The target was a MoaD/ThiS family protein from a Nitrososphaerales archaeon.

Target sequence: MIKVKAYGHLAKALGKAELEIDKSEIKVKDILALITSSDTNKSRFSPLTVLIAINGVEISALNREDTIVKSGDELTLIPITHGG

Starting antibody Fv, numbered sequentially along each chain: VH: EVQLQESGPGLVKPSETLSLTCTVSGDSSSVIFWNWIRQPPGRALEWMGYIFYNGGTSYSLSLRSRITISRDTSKNQYSLRLSSVTAADTAMYYCALVDVKYIALAYWGQGTTVTVSS VL: DIVLTQSPSSLSASVGDRVTITCRASESISDLGAGAVHWFQQKPGKAPKLLIYLDNMLASGVPSRFSGSGSGTDFTLTISSLQPEDFATYYCQQSYDSLLTFGQGTKLEIK

Folding the sequences together gives this model.
Amino acid sequence: MIKVKAYGHLAKALGKAELEIDKSEIKVKDILALITSSDTNKSRFSPLTVLIAINGVEISALNREDTIVKSGDELTLIPITHGG
Amino acid sequence: EVQLQESGPGLVKPSETLSLTCTVSGDSSSVIFWNWIRQPPGRALEWMGYIFYNGGTSYSLSLRSRITISRDTSKNQYSLRLSSVTAADTAMYYCALVDVKYIALAYWGQGTTVTVSS
Amino acid sequence: DIVLTQSPSSLSASVGDRVTITCRASESISDLGAGAVHWFQQKPGKAPKLLIYLDNMLASGVPSRFSGSGSGTDFTLTISSLQPEDFATYYCQQSYDSLLTFGQGTKLEIK
Repeated sequence: MIKVKAYGHLAKALGKAELEIDKSEIKVKDILALITSSDTNKSRFSPLTVLIAINGVEISALNREDTIVKSGDELTLIPITHGG
Repeated sequence: EVQLQESGPGLVKPSETLSLTCTVSGDSSSVIFWNWIRQPPGRALEWMGYIFYNGGTSYSLSLRSRITISRDTSKNQYSLRLSSVTAADTAMYYCALVDVKYIALAYWGQGTTVTVSS
Repeated sequence: DIVLTQSPSSLSASVGDRVTITCRASESISDLGAGAVHWFQQKPGKAPKLLIYLDNMLASGVPSRFSGSGSGTDFTLTISSLQPEDFATYYCQQSYDSLLTFGQGTKLEIK
């Protein structure tokens, strides 16, 4: 299971703070697509508005949106903009 | 373990620019926001702003027109510039770091006093 | 921005007392699972020390007599049995969005 944790106004936008994804591996960009089922949330969950870290490492130090997230990893989503 | 040390002039003249540097040492691999916080004598903590990994910033609304935070990753340092200072800017200034593991200001410097006086 | 109002502004208590400090946000900022409120202890002449993070998580090395609770707009810090070393000023702080704010502080004095 991959754990996704959303903080601040991002959790409120999703209606929950934690998600589990039952995949052996998946790209960050594909996780973002899964959790933004409506177009309204797409701008709120992008690398321009959200800091994204895997096991405490921000994705720009990895492969950015193409970074592979594996079962047992924790993805962290932190707001870097005002949530309105 | 992360250690922080503020440095800069303790005395600044009115209307001039306050300039401070924070040197970050130790393992900062989980740090996401590099912050400045101040505290006037006998008063509450005031968050001033932060910079994050790609050079983006967030500044408090009251200081936004006068503040600049910048980071020099090659020196493991970040800085504060506050322009057009007055006596109201006299305070203890802290650098502090948000750690992604806590999503909180987990590491603080000792603080440095800056007095604005002619 | 989000205003945090602490209550009381100051209080006196005896060793062994249970102490509760409240922090009220100007808008709803946390669900129990998300965490948005952090608590700090500051002694005179010292930098603040993180006590509680994400509403209710105890920071490393902090005694278990400290606890945090709350959600929505109302948050509390509780000291279950006050010790002499606990007199200090306490601050709440929110990380709900990118404009961080502190409460005005609560000064705790030991009788």

All structures and binding effects were computed rather than measured, and could be mistaken.

The first mutant combined heavy F52→L, heavy Y53→I and light Y96→R. Heavy F52 had rested on target I80, heavy Y53 had met target S60 and hydrogen-bonded to E58, and light Y96 had lain against target G8 and H9, sharing a backbone hydrogen bond with H9. With these mutations, the binder was predicted to grip far more loosely than the starting design, which remained the reference. No reliable pose emerged, and the three effects could not be separated.

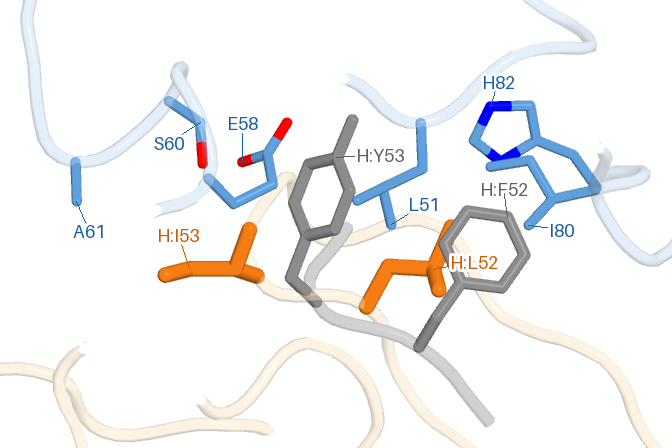
Heavy Y53→I and F52→L near target L51, E58, S60 and I80, with old side chains gray, new ones orange and target residues blue. Only one of the repeated predictions is pictured each time, with dashes for its possible hydrogen bonds; some don't hold up in repeat predictions, and the text doesn't count them.

Next came heavy S30→G and I32→V, whose original residues had grazed target G56 and leaned on target L51, respectively. The predicted interaction was greatly weakened, and the reference stood. The complex could not be modelled dependably, but valine is one carbon shorter than isoleucine and may have fallen short of L51.

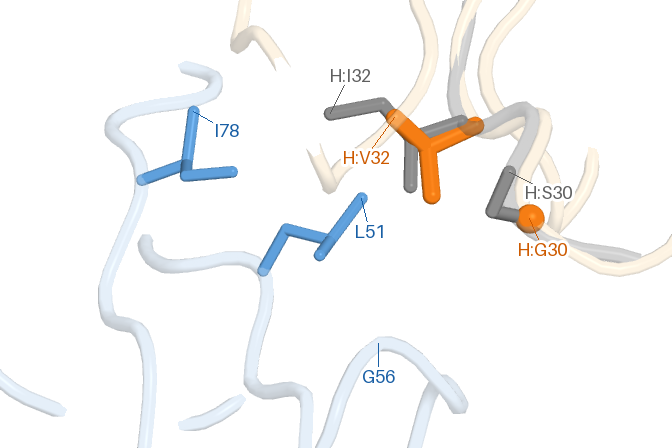
Heavy I32→V and S30→G, laid onto the reference pose, near target L51, G56 and I78.

Heavy F33→L, N54→S and I103→Q were tried together. Heavy F33 had covered target L51, I78 and I80, heavy I103 had touched target Y7 and I78, and heavy N54 had lacked a steady partner. This mutant was dropped, with far poorer predicted binding. Its placement was uncertain, though shrinking one side chain and making another polar plausibly disrupted the hydrophobic cover over target I78.

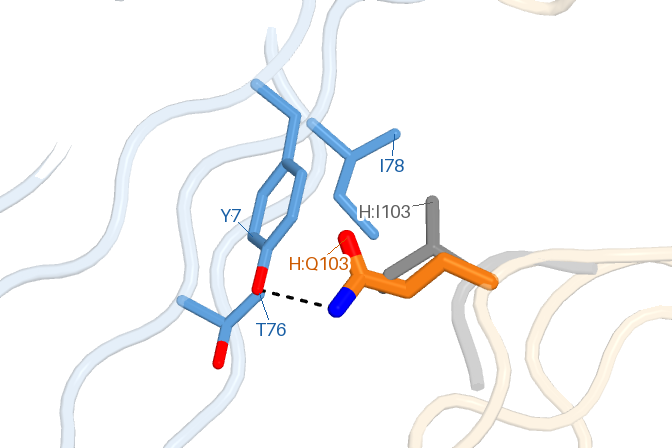
Heavy I103→Q near target Y7, T76 and I78.

Heavy S30→G and N54→S were then paired, replacing the serine that skimmed target G56 and the unpartnered asparagine. The binder was expected to grip more tightly, and became the reference. Heavy G30 still skimmed target G56, while heavy S54 brushed target E58 and S60. Heavy I32 gained target I78, and heavy Y53 gained target A61 but lost its hydrogen bond to E58. The smaller residues perhaps let the loops settle differently. The result also cast suspicion on the mutations that had accompanied these two earlier.

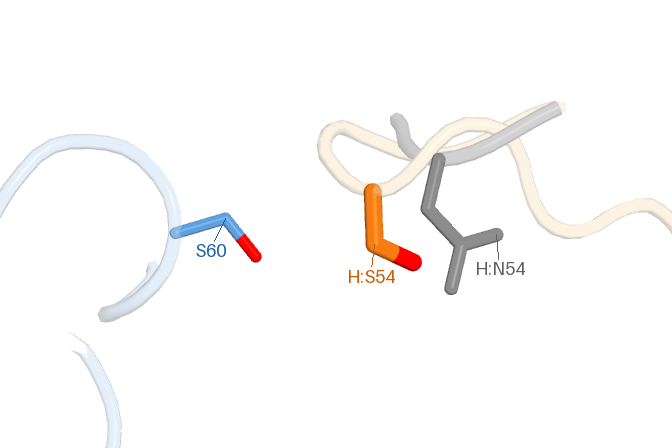
Heavy N54→S beside target S60.

The following mutant carried heavy F52→I with light L32→P and G33→S. Heavy F52 had been touching target L51 and I80, light L32 had met target G15, and light G33 had no regular contact. The modelled interaction was strengthened, and all three were carried forward. Heavy I52 kept both hydrophobic partners, so a ring appeared unnecessary there. Light P32 gave up its contact, while light S33 hydrogen-bonded to the backbone of target A17. That bond or a stiffer loop may have helped, but no mutation was isolated.

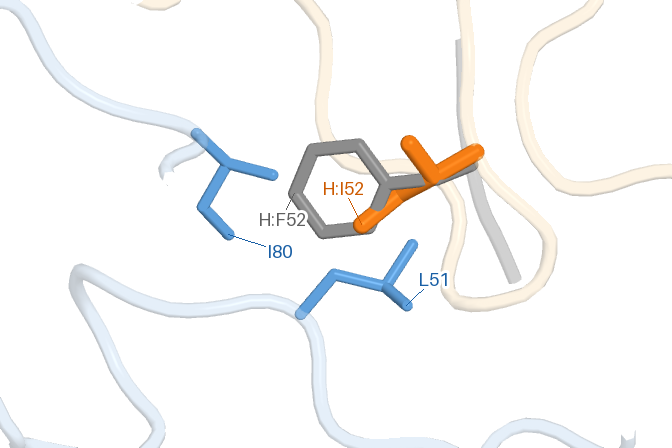
Heavy F52→I beside target L51 and I80.

Heavy G56→I, made alone, changed a glycine with no lasting target contact. This mutant was a keeper, predicted to bind better, and became the reference. The isoleucine settled against target I80, probably burying nonpolar surface that glycine, having no side chain, had left uncovered.

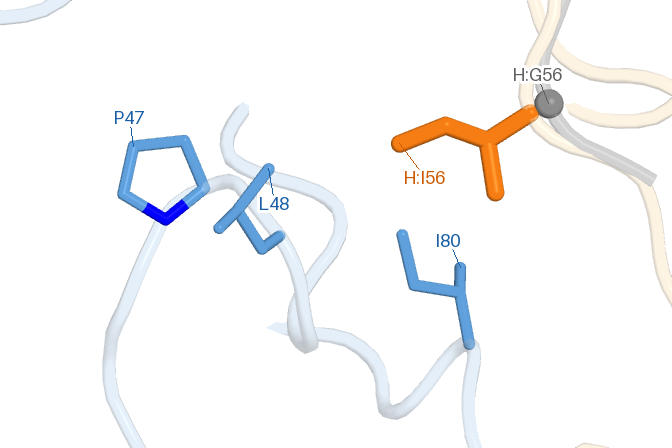
Heavy G56→I near target P47, L48 and I80.

Heavy I52→S, S54→D and V100→S followed. Heavy I52 had contacted target L51 and I80, heavy S54 by now had a backbone hydrogen bond with target E58, and heavy V100 had sat against target G56 and T76. The computed grip was far looser, and the mutant was discarded. No trustworthy pose was found. The serines removed nonpolar bulk and the aspartate put negative charge near a glutamate, so any of them could have contributed.

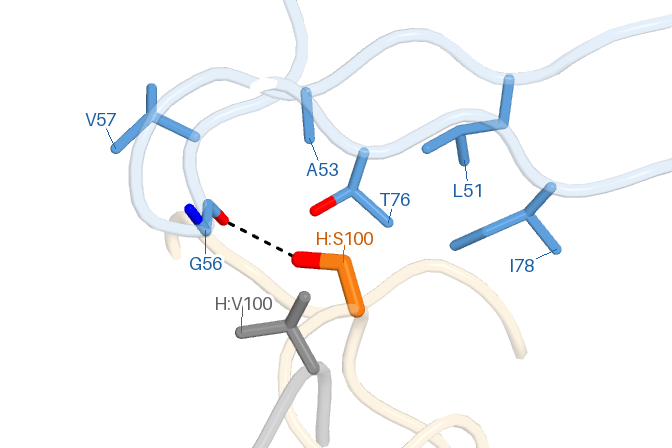
Heavy V100→S near target A53, G56, T76 and I78.

Heavy F33→A and I56→R changed the ring spanning target L51, I78 and I80 and the isoleucine beside I80. The predicted interaction was sharply weakened, leaving the reference unchanged. Heavy A33 held no steady contact, and light S98 lost a hydrogen bond to the backbone of target H82. Heavy R56 touched target L48 and I80 and hydrogen-bonded to the L48 backbone, which apparently could not make up for the missing ring.

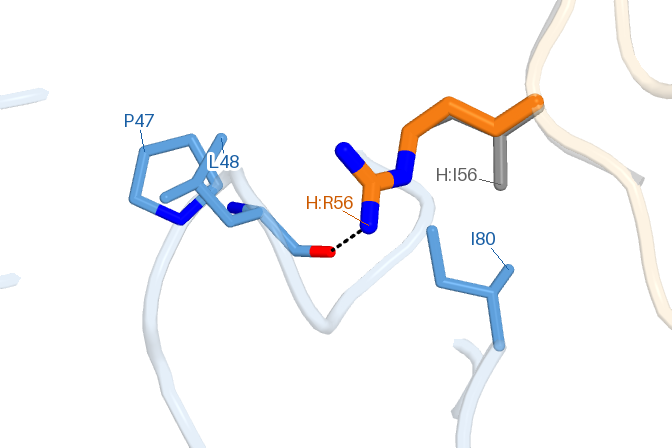
Heavy I56→R near target P47, L48 and I80.

Another mutant joined heavy G30→R and F33→Y with light S98→D. Heavy G30 had grazed target G56, heavy F33 had covered its three hydrophobic partners, and light S98 had touched target I80 and T81 while hydrogen-bonding to the H82 backbone. It was dropped, being predicted to bind far worse. Yet heavy Y33 and light D98 kept their contacts, and heavy R30 and Y33 added hydrogen bonds to the backbone of target N55 and P79, respectively. Only the contact between heavy I103 and target I78 disappeared, which hardly explained so large a decline. Burying polar groups may have cost more than the new bonds repaid.

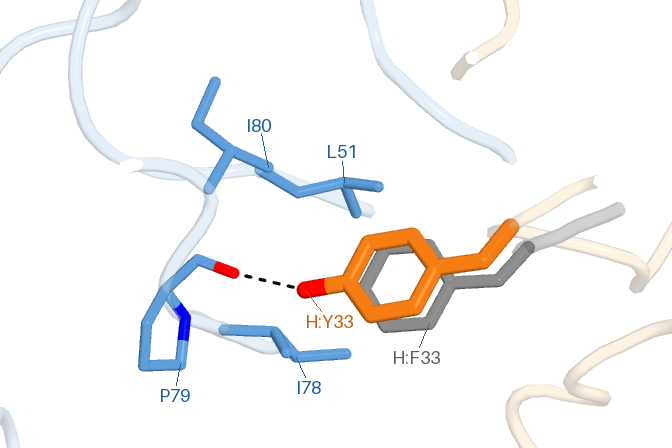
Heavy F33→Y near target L51, I78, P79 and I80.

Heavy I32→L and light D97→V replaced an isoleucine resting on target L51 and an aspartate hydrogen-bonded to target H82. The binder was predicted to hold on more tightly, and became the reference. Heavy L32 stayed on L51, while light V97 lost the bond and only brushed target H9. These contacts did not account for the gain, though leucine, unlike the earlier valine, preserved the side chain's size.

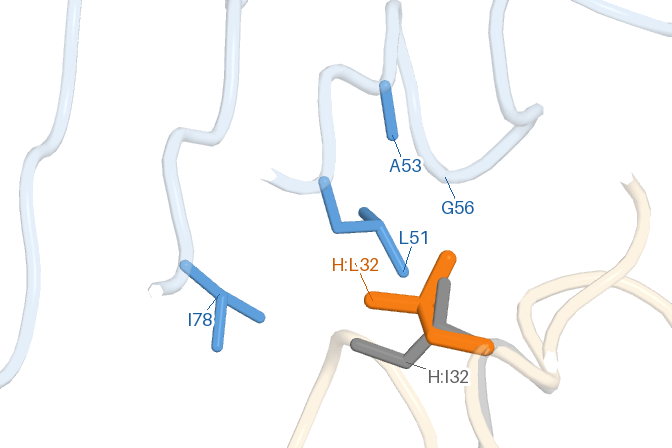
Heavy I32→L near target L51, A53, G56 and I78.

Heavy Y53→I, V100→S and I103→R came next. The tyrosine had lain across target E58, S60 and A61, the valine against target G56 and T76, and the isoleucine against target Y7 and I78. The modelled interaction was severely weakened, and none was retained. The pose was unresolved, but losing a ring while placing polar groups at two nonpolar contacts was a plausible cause.

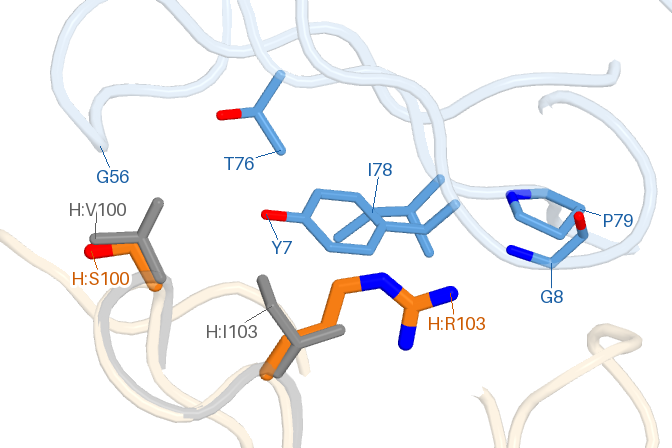
Heavy I103→R and V100→S, laid onto the reference pose, near target Y7, G56, T76 and I78.

Heavy I52→P singly altered a residue touching target L51 and I80. This mutant was rejected, with much worse computed binding. No credible complex emerged. Proline restricts the backbone and lacks an amide hydrogen, so it may have distorted the loop that also carried heavy Y53, S54 and I56.

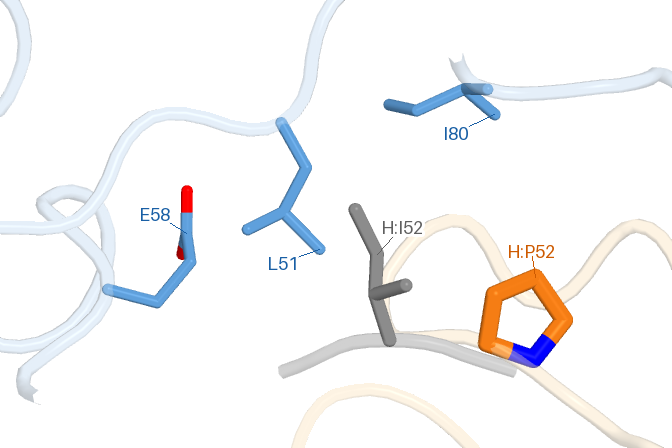
Heavy I52→P near target L51, E58 and I80.

Heavy S54→D was paired with light L54→G. The serine's backbone had hydrogen-bonded to target E58, and the leucine had leaned on target Y7. The expected grip was far looser, so the reference stayed. Without a dependable pose, charge repulsion from E58 and loss of cover on Y7 both remained possible explanations.

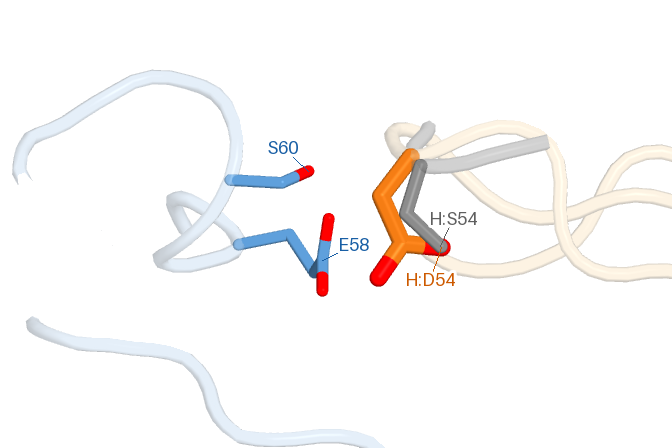
Heavy S54→D, laid onto the reference pose, near target E58 and S60.

Heavy Y53→N alone replaced the ring lying over target E58, S60 and A61. The predicted interaction was weakened, and the tyrosine was kept. Asparagine only skimmed E58 and S60 and no longer reached A61. The broad ring thus seemed to supply surface contact that a small polar group could not.

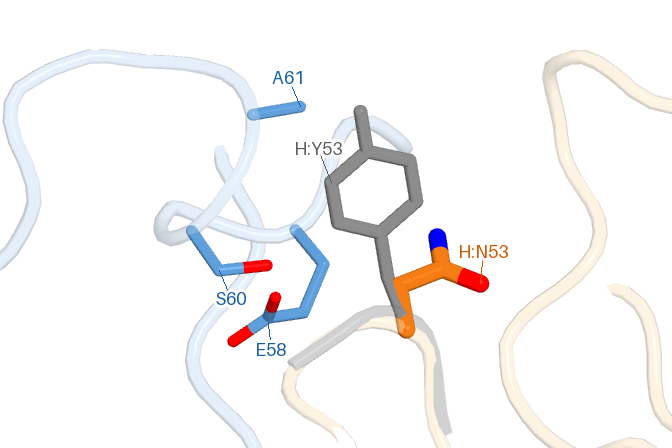
Heavy Y53→N near target E58, S60 and A61.

Heavy V100→I was combined with light Y96→R. The valine had met target G56 and T76, and the tyrosine had rested on target G8 and H9 with a backbone hydrogen bond to H9. This mutant was dropped, its predicted binding far worse. Heavy I100 kept both partners and heavy S58 gained a hydrogen bond to the backbone of target T81, but light R96 lost its bond and scarcely reached G8 and H9. The arginine was the likelier cause, although crowding by the isoleucine was not excluded.

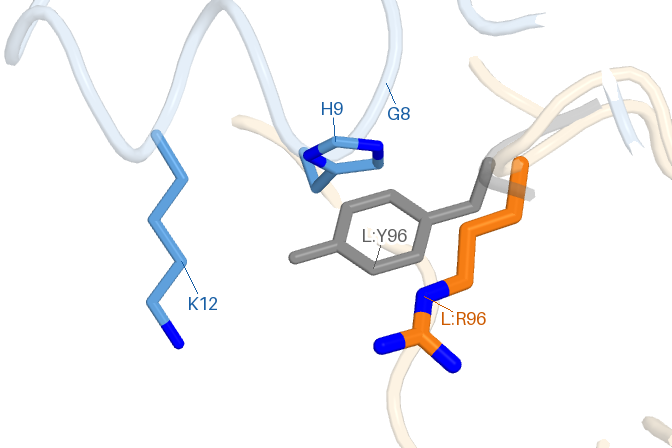
Light Y96→R near target G8, H9 and K12.

The best design carried heavy S30→G, I32→L, F52→I, N54→S and G56→I, with light L32→P, G33→S and D97→V. It was predicted to bind far better than the starting design, through a confidently modelled interface.

Final sequence: VH: EVQLQESGPGLVKPSETLSLTCTVSGDSSGVLFWNWIRQPPGRALEWMGYIIYSGITSYSLSLRSRITISRDTSKNQYSLRLSSVTAADTAMYYCALVDVKYIALAYWGQGTTVTVSS VL: DIVLTQSPSSLSASVGDRVTITCRASESISDPSAGAVHWFQQKPGKAPKLLIYLDNMLASGVPSRFSGSGSGTDFTLTISSLQPEDFATYYCQQSYVSLLTFGQGTKLEIK

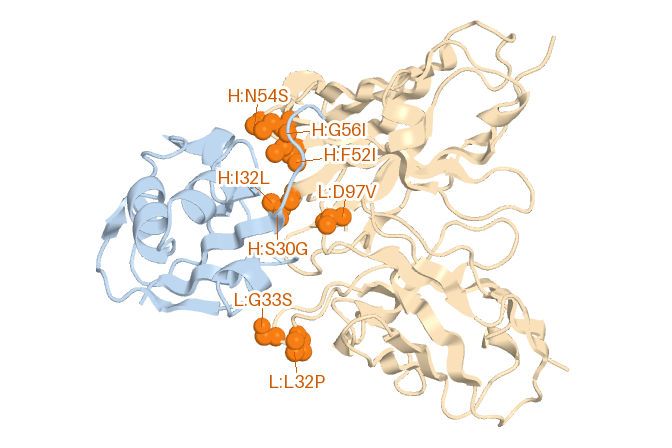
The whole final complex, with the target pale blue, the binder pale orange and side chains differing from the start as orange spheres.

Overall, the predictions favored hydrophobic cover over target L51, I78 and I80, supplied by phenylalanine at heavy 33 and sizeable aliphatic residues at heavy 32, 52, 56 and 103. Around that core, they favored heavy V100 against target G56 and T76, light L54 against target Y7, and tyrosine rings at heavy 53 and light 96, facing target E58 to A61 and G8 to H9, respectively. Serines at heavy 54, light 33 and light 98 suited the polar contacts with target E58, A17 and T81.

The predictions disfavored proline at heavy 52 and asparagine at heavy 53, each tested alone. Combined mutations argued less firmly against shrinking the core residues or making them polar, placing aspartate near target E58, and putting arginine at light 96. Extra hydrogen bonds did not reliably improve predicted binding, whereas extending the nonpolar cover at target I80 did.